Researcher: The target is a bacterial HPF/RaiA family ribosome-associated protein: MQLQINTDSSLKVHDSESEQLRRIIDGALGRFEDRITRVELYLSDENALRGGQDDKRCLLEARLEGHDPIAASHLGATVILAVEGAADKMARAIESDIGRRRDLERKPRESR

The starting minibinder is: MKFKSLSEVGDYIFEKMKKYGLLSEEYLNETDEKKLGRIIREITESAFPKLLKKDEVVRKYVEEEKDEEKLSRVLMYAEFRFDRYVKELQ

The predicted pose of the binder on its target:
Amino acid sequence: MQLQINTDSSLKVHDSESEQLRRIIDGALGRFEDRITRVELYLSDENALRGGQDDKRCLLEARLEGHDPIAASHLGATVILAVEGAADKMARAIESDIGRRRDLERKPRESR
Amino acid sequence: MKFKSLSEVGDYIFEKMKKYGLLSEEYLNETDEKKLGRIIREITESAFPKLLKKDEVVRKYVEEEKDEEKLSRVLMYAEFRFDRYVKELQ
Repeated sequence: MQLQINTDSSLKVHDSESEQLRRIIDGALGRFEDRITRVELYLSDENALRGGQDDKRCLLEARLEGHDPIAASHLGATVILAVEGAADKMARAIESDIGRRRDLERKPRESR
Repeated sequence: MKFKSLSEVGDYIFEKMKKYGLLSEEYLNETDEKKLGRIIREITESAFPKLLKKDEVVRKYVEEEKDEEKLSRVLMYAEFRFDRYVKELQ
């Protein structure tokens, strides 16, 4: 599973932070490694103009074999929290997509 | 027009903002990277309502897309495209 980390001009991520972010993504999405070909991670600092908080924003786009990419995003108080939140949302979105494609009947979802 | 991905929609939005001249030029004189990032985001967010008035494809996409989180992600991607464009000018 390939991971590309992108930042805009509002935020810099050092090499040690990049390694930590990679571990977070691997931990959250590693079980889908056979379905994911590439993950693009985008980070920015969504600062005080929107409410006076120093918020970090993470956007993930996962490229999957055989269907359209999936995206997820999260606002967190730190880079780590933003990435963890986005990765969790991504994992749930991928599982939901897998369940829709399979004959997985037992789990009631809002969709019924 | 159907878009297959976030990046496809975001690219379209940024290119149209540029085509219609909706991106103010405040960024040209800013050398502080953190200030530049904020300015780029503000320009992009200000341009988006104007784009909706000028471009039917984007307007229809927003009307059909009822998920505000998805629209927020699309706009964030457009902001990244603009940031990259600005960096390539330097």

Modeller: All structures and binding effects here are computed, with outcomes judged by a model's interface score rather than measured.

Researcher: What does p.Lys54Leu do in the binder?

Modeller: The modelled interface deteriorates, so the starting design remains the baseline. Neither side chain at this helix 2 position holds a steady target contact, and binder Ser7 even gains a hydrogen bond to target Arg63. The contacts don't explain the loss.

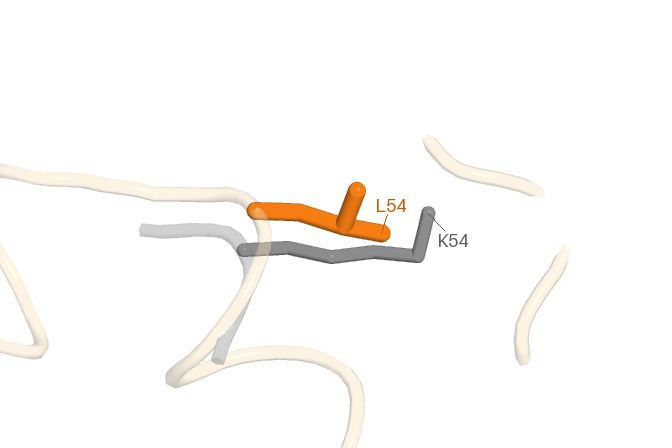
The p.Lys54Leu site, with the old side chain gray and the new one orange; target residues, blue in close-ups, are too distant to appear. These views use one predicted model apiece and draw its polar contacts as dashes; some don't hold up in repeat predictions, and the text doesn't count them.

Researcher: And p.Arg73Met/p.Tyr77Phe, in helix 4?

Modeller: The modelled interface improves, and this becomes the baseline. Like arginine, Met73 lies against target strand residues Leu59, Ala71, Ala72 and Ser73. Phe77 keeps tyrosine's contact with target Tyr42 and adds Leu59 and Glu61. Binder Glu69 gains a salt bridge to target Lys89, while binder Leu6 loses its hold on Leu59 and Glu61. Shedding a charge and a hydroxyl probably suits this largely nonpolar patch, though neither change can be credited separately.

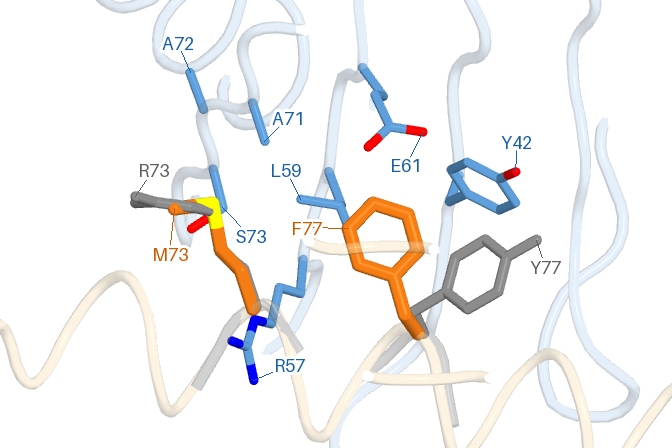
The p.Arg73Met/p.Tyr77Phe changes with target Tyr42, Leu59, Glu61 and Ala71 to Ser73.

Researcher: What about p.Asp83Ser?

Modeller: It is inferior by the score. Asp83, in helix 4, rests against the target's Asp8–Ser9 loop and hydrogen-bonds to Ser9's backbone and side chain. The shorter serine only grazes that loop. Those bonds seem worth more than relief from the like charge of Asp8.

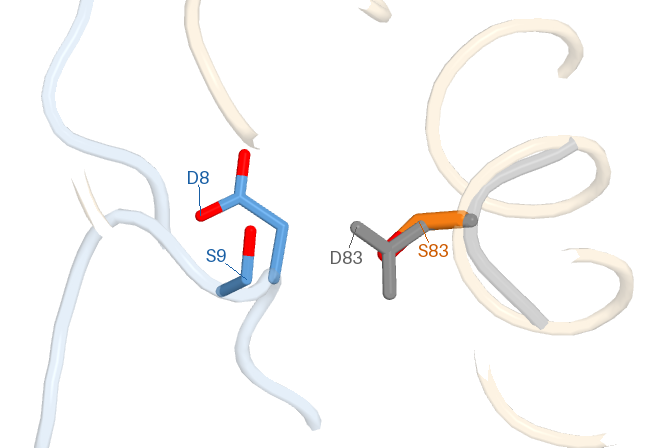
The p.Asp83Ser change beside target Asp8 and Ser9.

Researcher: How does p.Met73Arg/p.Phe80Met fare?

Modeller: The modelled interface deteriorates sharply, and the binder can't be placed reliably. In the baseline, Phe80 extends from helix 4 across target Asn6 to Asp8 and Tyr42 to Ser44. The starting design accommodated Arg73, so losing that broad ring is the likelier cause, but the changes aren't separated.

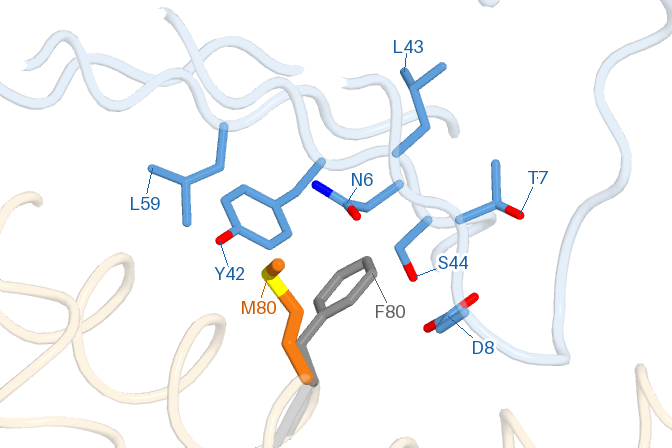
The p.Phe80Met change laid onto the baseline pose, near target Asn6 to Asp8 and Tyr42 to Ser44.

Researcher: What happens with p.Leu6Ala/p.Asp83Glu?

Modeller: This design is inferior by the score. In helix 1, Leu6 leans on target Ala71, which alanine scarcely reaches. Glu83 keeps aspartate's contacts, including the bonds to target Ser9. That points toward lost packing at position 6, although the longer acid may also cost something.

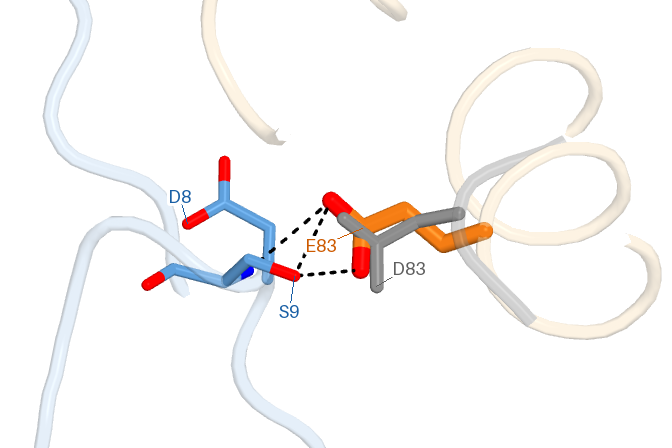
The p.Asp83Glu change beside target Asp8 and Ser9.

Researcher: And p.Met76Ala/p.Phe77Gln?

Modeller: The modelled interface deteriorates greatly, leaving the binding arrangement uncertain. These helix 4 neighbours both covered target Tyr42 and Leu59, with Met76 also reaching Arg57 and Phe77 reaching Glu61. Shrinking one and making the other polar presumably strips away too much hydrophobic contact.

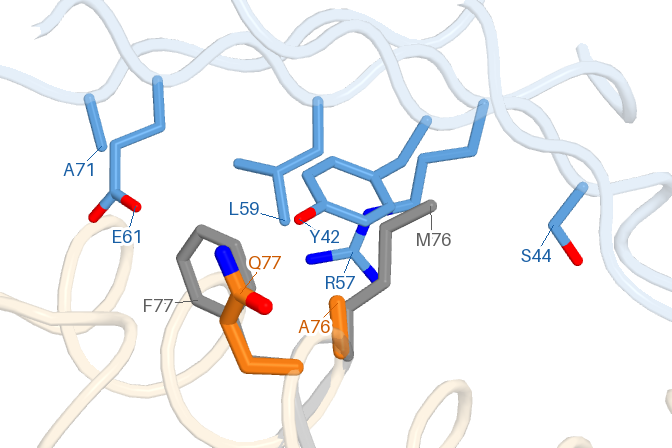
The p.Met76Ala/p.Phe77Gln changes laid onto the baseline pose, near target Tyr42, Arg57, Leu59 and Glu61.

Researcher: What comes of p.Leu6Ile/p.Arg41Lys?

Modeller: The score is about level, so the baseline stays. Ile6 still meets target Ala71. In helix 2, Arg41 bonded to target Asp45's backbone and lay against Glu46. Lysine instead forms a salt bridge with Asp8, hydrogen-bonds to Ser44 and touches Leu49. The two changes could be neutral or could cancel.

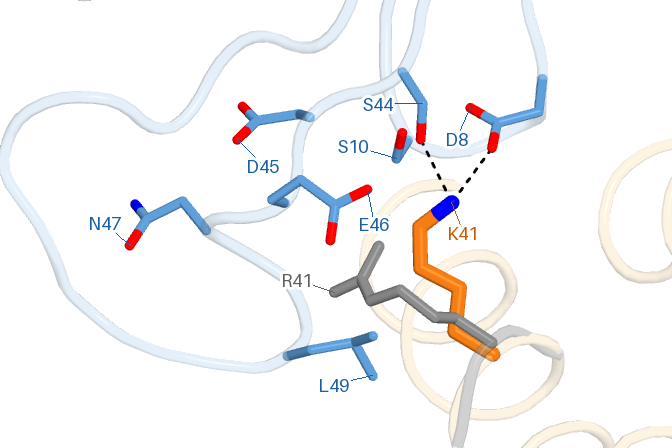
The p.Arg41Lys change among target Asp8, Ser44, Asp45, Glu46 and Leu49.

Researcher: What about p.Met76Glu?

Modeller: The modelled interface is essentially unchanged, and Met76 stays. Glutamate gives up target Tyr42 and Leu59 and sits near the like-charged Glu46, but makes a salt bridge with Arg57 and a hydrogen bond to Ser73. Polar pairing apparently compensates for the lost packing.

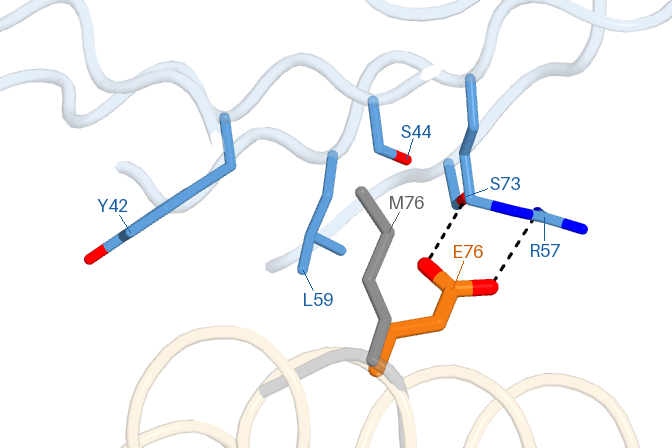
The p.Met76Glu change with target Tyr42, Arg57, Leu59 and Ser73.

Researcher: And p.Glu33Ser/p.Arg41Ser, both in helix 2?

Modeller: The design is comparable by the score and isn't kept. Glu33 only brushed the target loop around Ser9, whereas Ser33 bonds to Ser9's backbone. Ser41 loses arginine's contacts with target Asp45 and Glu46. Either those contribute little or the new bond offsets them.

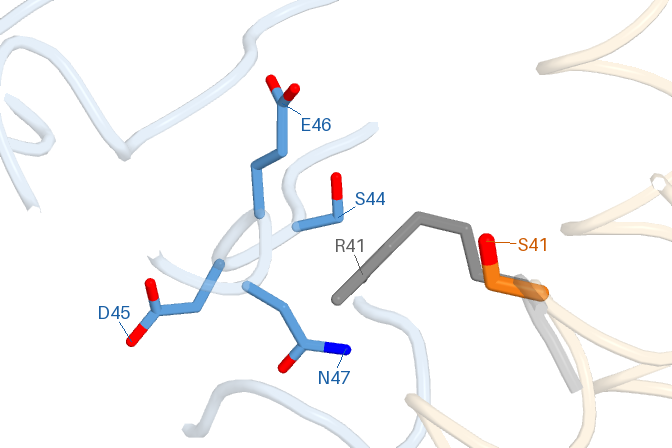
The p.Arg41Ser change near target Ser44, Asp45 and Glu46.

Researcher: How does p.Leu36Asn/p.Ser72Ala compare?

Modeller: The modelled interface deteriorates. Leu36, in helix 2, just skimmed target Ser9, while Ser72, in helix 4, hydrogen-bonded to target Arg57. Neither replacement keeps a steady contact. The missing hydroxyl may matter, but asparagine is also a poor helix former and could unsettle the binder.

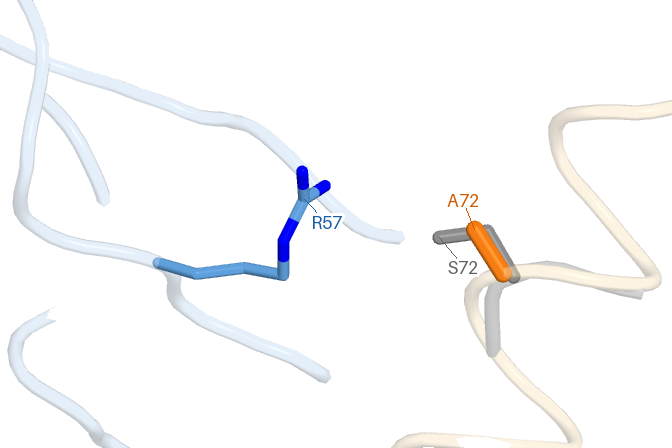
The p.Ser72Ala change beside target Arg57.

Researcher: What does p.Asp83His do?

Modeller: It is inferior by the score. Histidine still lies against target Asp8 and Ser9 and removes the like-charge pairing, but loses the hydrogen bonds to Ser9. As with serine, this suggests the bonds matter more than the repulsion.

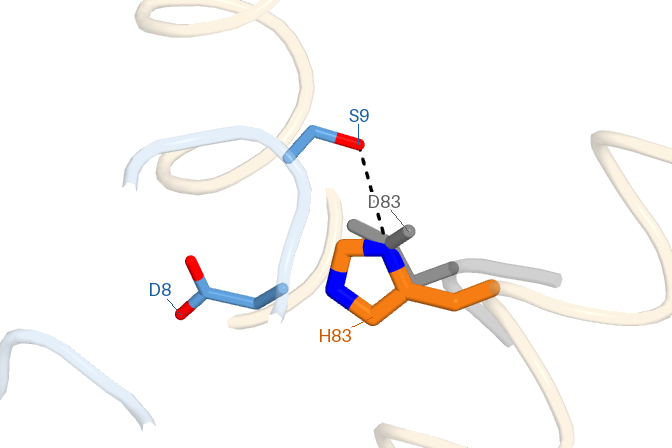
The p.Asp83His change beside target Asp8 and Ser9.

Researcher: And p.Glu33Ala/p.Gly37Tyr?

Modeller: The modelled interface deteriorates markedly. Ala33, like glutamate, makes only glancing contact. Gly37 sat at the edge of target Ser9 and Ser10, and tyrosine now presses against Asp8 and Ser44. Meanwhile binder Arg41 loses its bond to target Asp45, and binder Met76 loses target Tyr42. The bulky ring may crowd the interface, though it isn't tested alone.

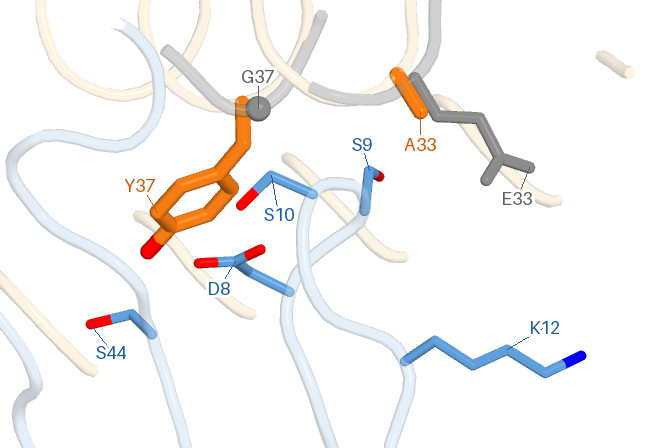
The p.Glu33Ala/p.Gly37Tyr changes near target Asp8, Ser9, Ser10 and Ser44.

Researcher: What about p.Arg41Lys by itself?

Modeller: It is superior by the score and becomes the baseline. Lysine again trades target Asp45 and Glu46 for the Asp8 salt bridge, the Ser44 hydrogen bond and contact with Leu49. Its compact charged tip plausibly fits better between Asp8 and Ser44. This suggests that p.Leu6Ile masked the benefit earlier, despite keeping its contact.

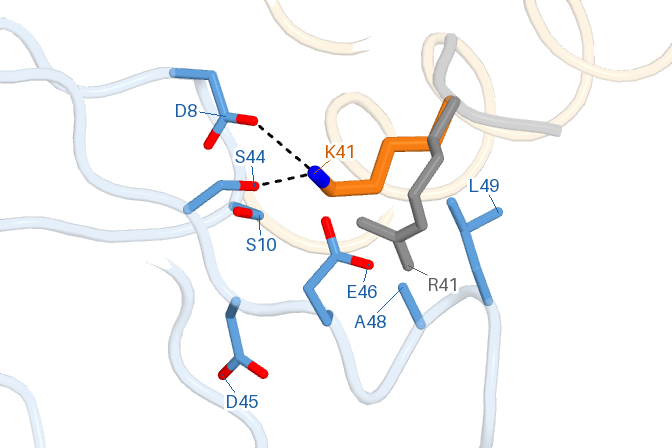
The p.Arg41Lys change among target Asp8, Ser44, Asp45, Glu46 and Leu49.

Researcher: What happens with p.Phe80Gly?

Modeller: The modelled interface deteriorates severely. Without a side chain, position 80 keeps no steady contact with target Asn6 to Asp8 or Tyr42 to Ser44. Glycine probably leaves a gap and may also loosen helix 4.

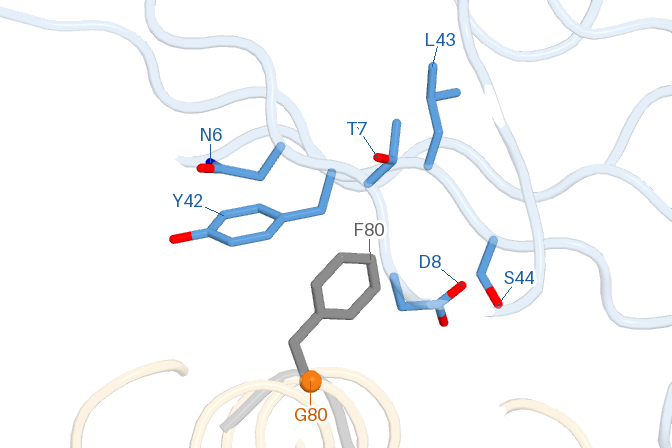
The p.Phe80Gly change facing target Asn6 to Asp8 and Tyr42 to Ser44.

Researcher: And p.Glu69Tyr/p.Met73Ile?

Modeller: This is inferior by the score. Tyr69 replaces the salt bridge to target Lys89 with a hydrogen bond to target Ser73's backbone. Ile73 touches the same residues as methionine, yet binder Leu6, Ser7 and Phe80 each lose a contact. The lost charge pair, isoleucine's branched shape or both could be responsible.

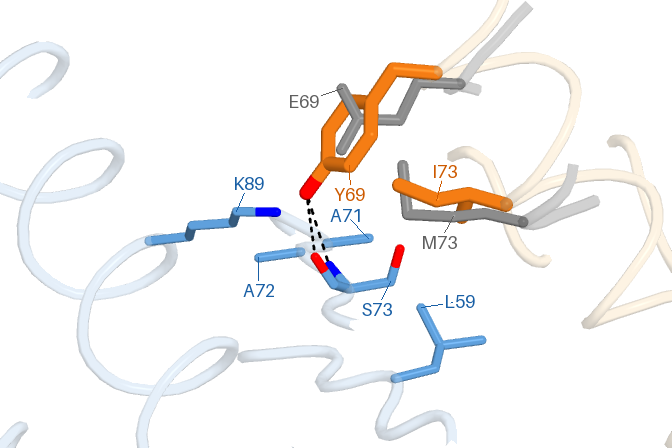
The p.Glu69Tyr/p.Met73Ile changes with target Leu59, Ala71 to Ser73, and Lys89.

Researcher: How does p.Phe80Leu fare?

Modeller: It is far inferior by the score. Of phenylalanine's partners, leucine retains only target Tyr42, and binder Met76 loses its own contact there. Hydrophobicity alone seems insufficient: the site appears to need the ring's flat breadth.

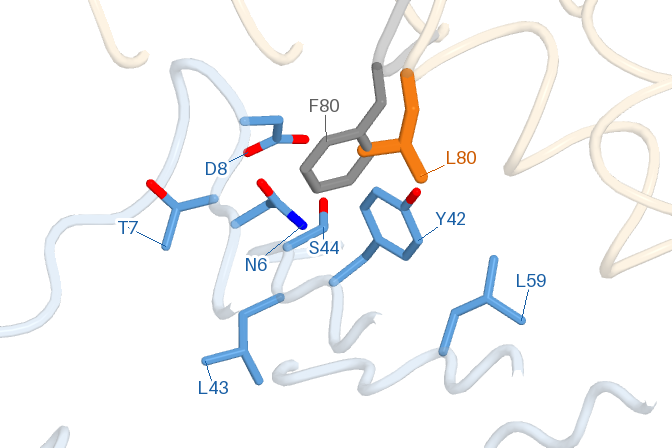
The p.Phe80Leu change facing target Asn6 to Asp8 and Tyr42 to Ser44.

Researcher: What about p.Glu45Trp/p.Lys87Arg?

Modeller: The modelled interface holds about steady, and the baseline stands. Binder Glu45, in helix 2, hardly reached target Leu49, and tryptophan finds no lasting partner. In helix 4, Arg87 turns lysine's fleeting contact with target Thr7 into a backbone hydrogen bond, without an overall gain.

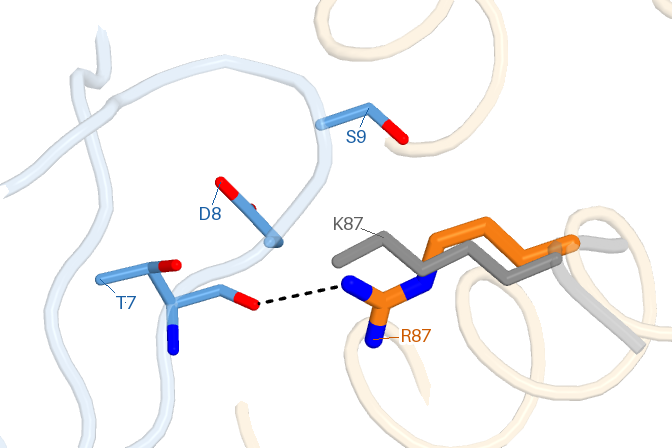
The p.Lys87Arg change near target Thr7, Asp8 and Ser9.

Researcher: And p.Lys4Val?

Modeller: The score hardly moves, so Lys4 stays. In this binder loop, both side chains only skim target Asp68 and Pro69, which probably explains the indifference.

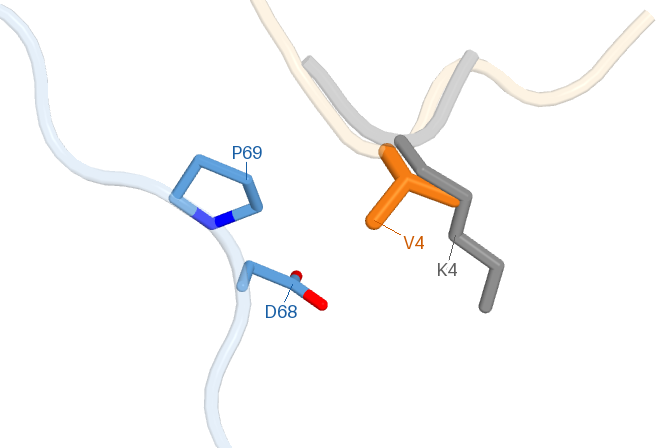
The p.Lys4Val change near target Asp68 and Pro69.

Researcher: Which design is best overall?

Modeller: The one carrying p.Arg41Lys/p.Arg73Met/p.Tyr77Phe. It is far superior to the start by the score, with a confidently predicted interface.

Its sequence is: MKFKSLSEVGDYIFEKMKKYGLLSEEYLNETDEKKLGRIIKEITESAFPKLLKKDEVVRKYVEEEKDEEKLSMVLMFAEFRFDRYVKELQ

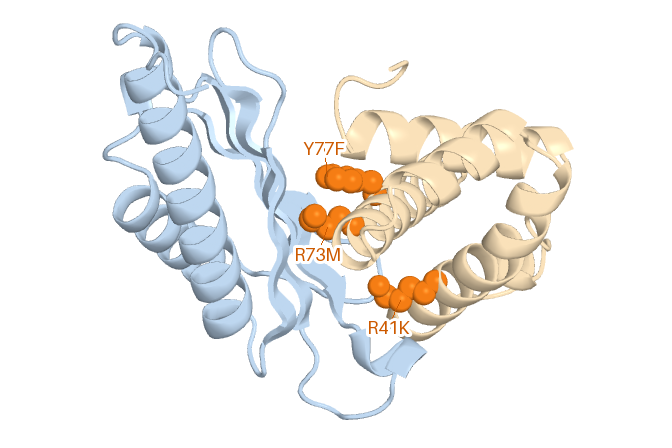
The final complex, with the target pale blue, the binder pale orange and side chains differing from the start as orange spheres.

Researcher: What does this target want from a binder?

Modeller: The predictions favor a helix that lays hydrophobic side chains across the target's strands. Binder Phe80 supplies a broad aromatic ring between the target's Asn6–Asp8 and Tyr42–Ser44 stretches, while Met73 and Phe77 cover the patch around target Leu59. Position 76 accepts either methionine for packing or glutamate paired with target Arg57.

Around that core, they favor binder Lys41 reaching target Asp8 and Ser44, and binder Asp83 bonding to target Ser9. On less direct evidence, they also support keeping binder Leu6 against target Ala71, Ser72 bonded to Arg57, and Glu69 paired with Lys89.

They disfavor a smaller side chain at binder position 80, stripping the packing from 76 and 77 together, giving up the hydrogen bonds at 83 and, probably, adding bulk at 37.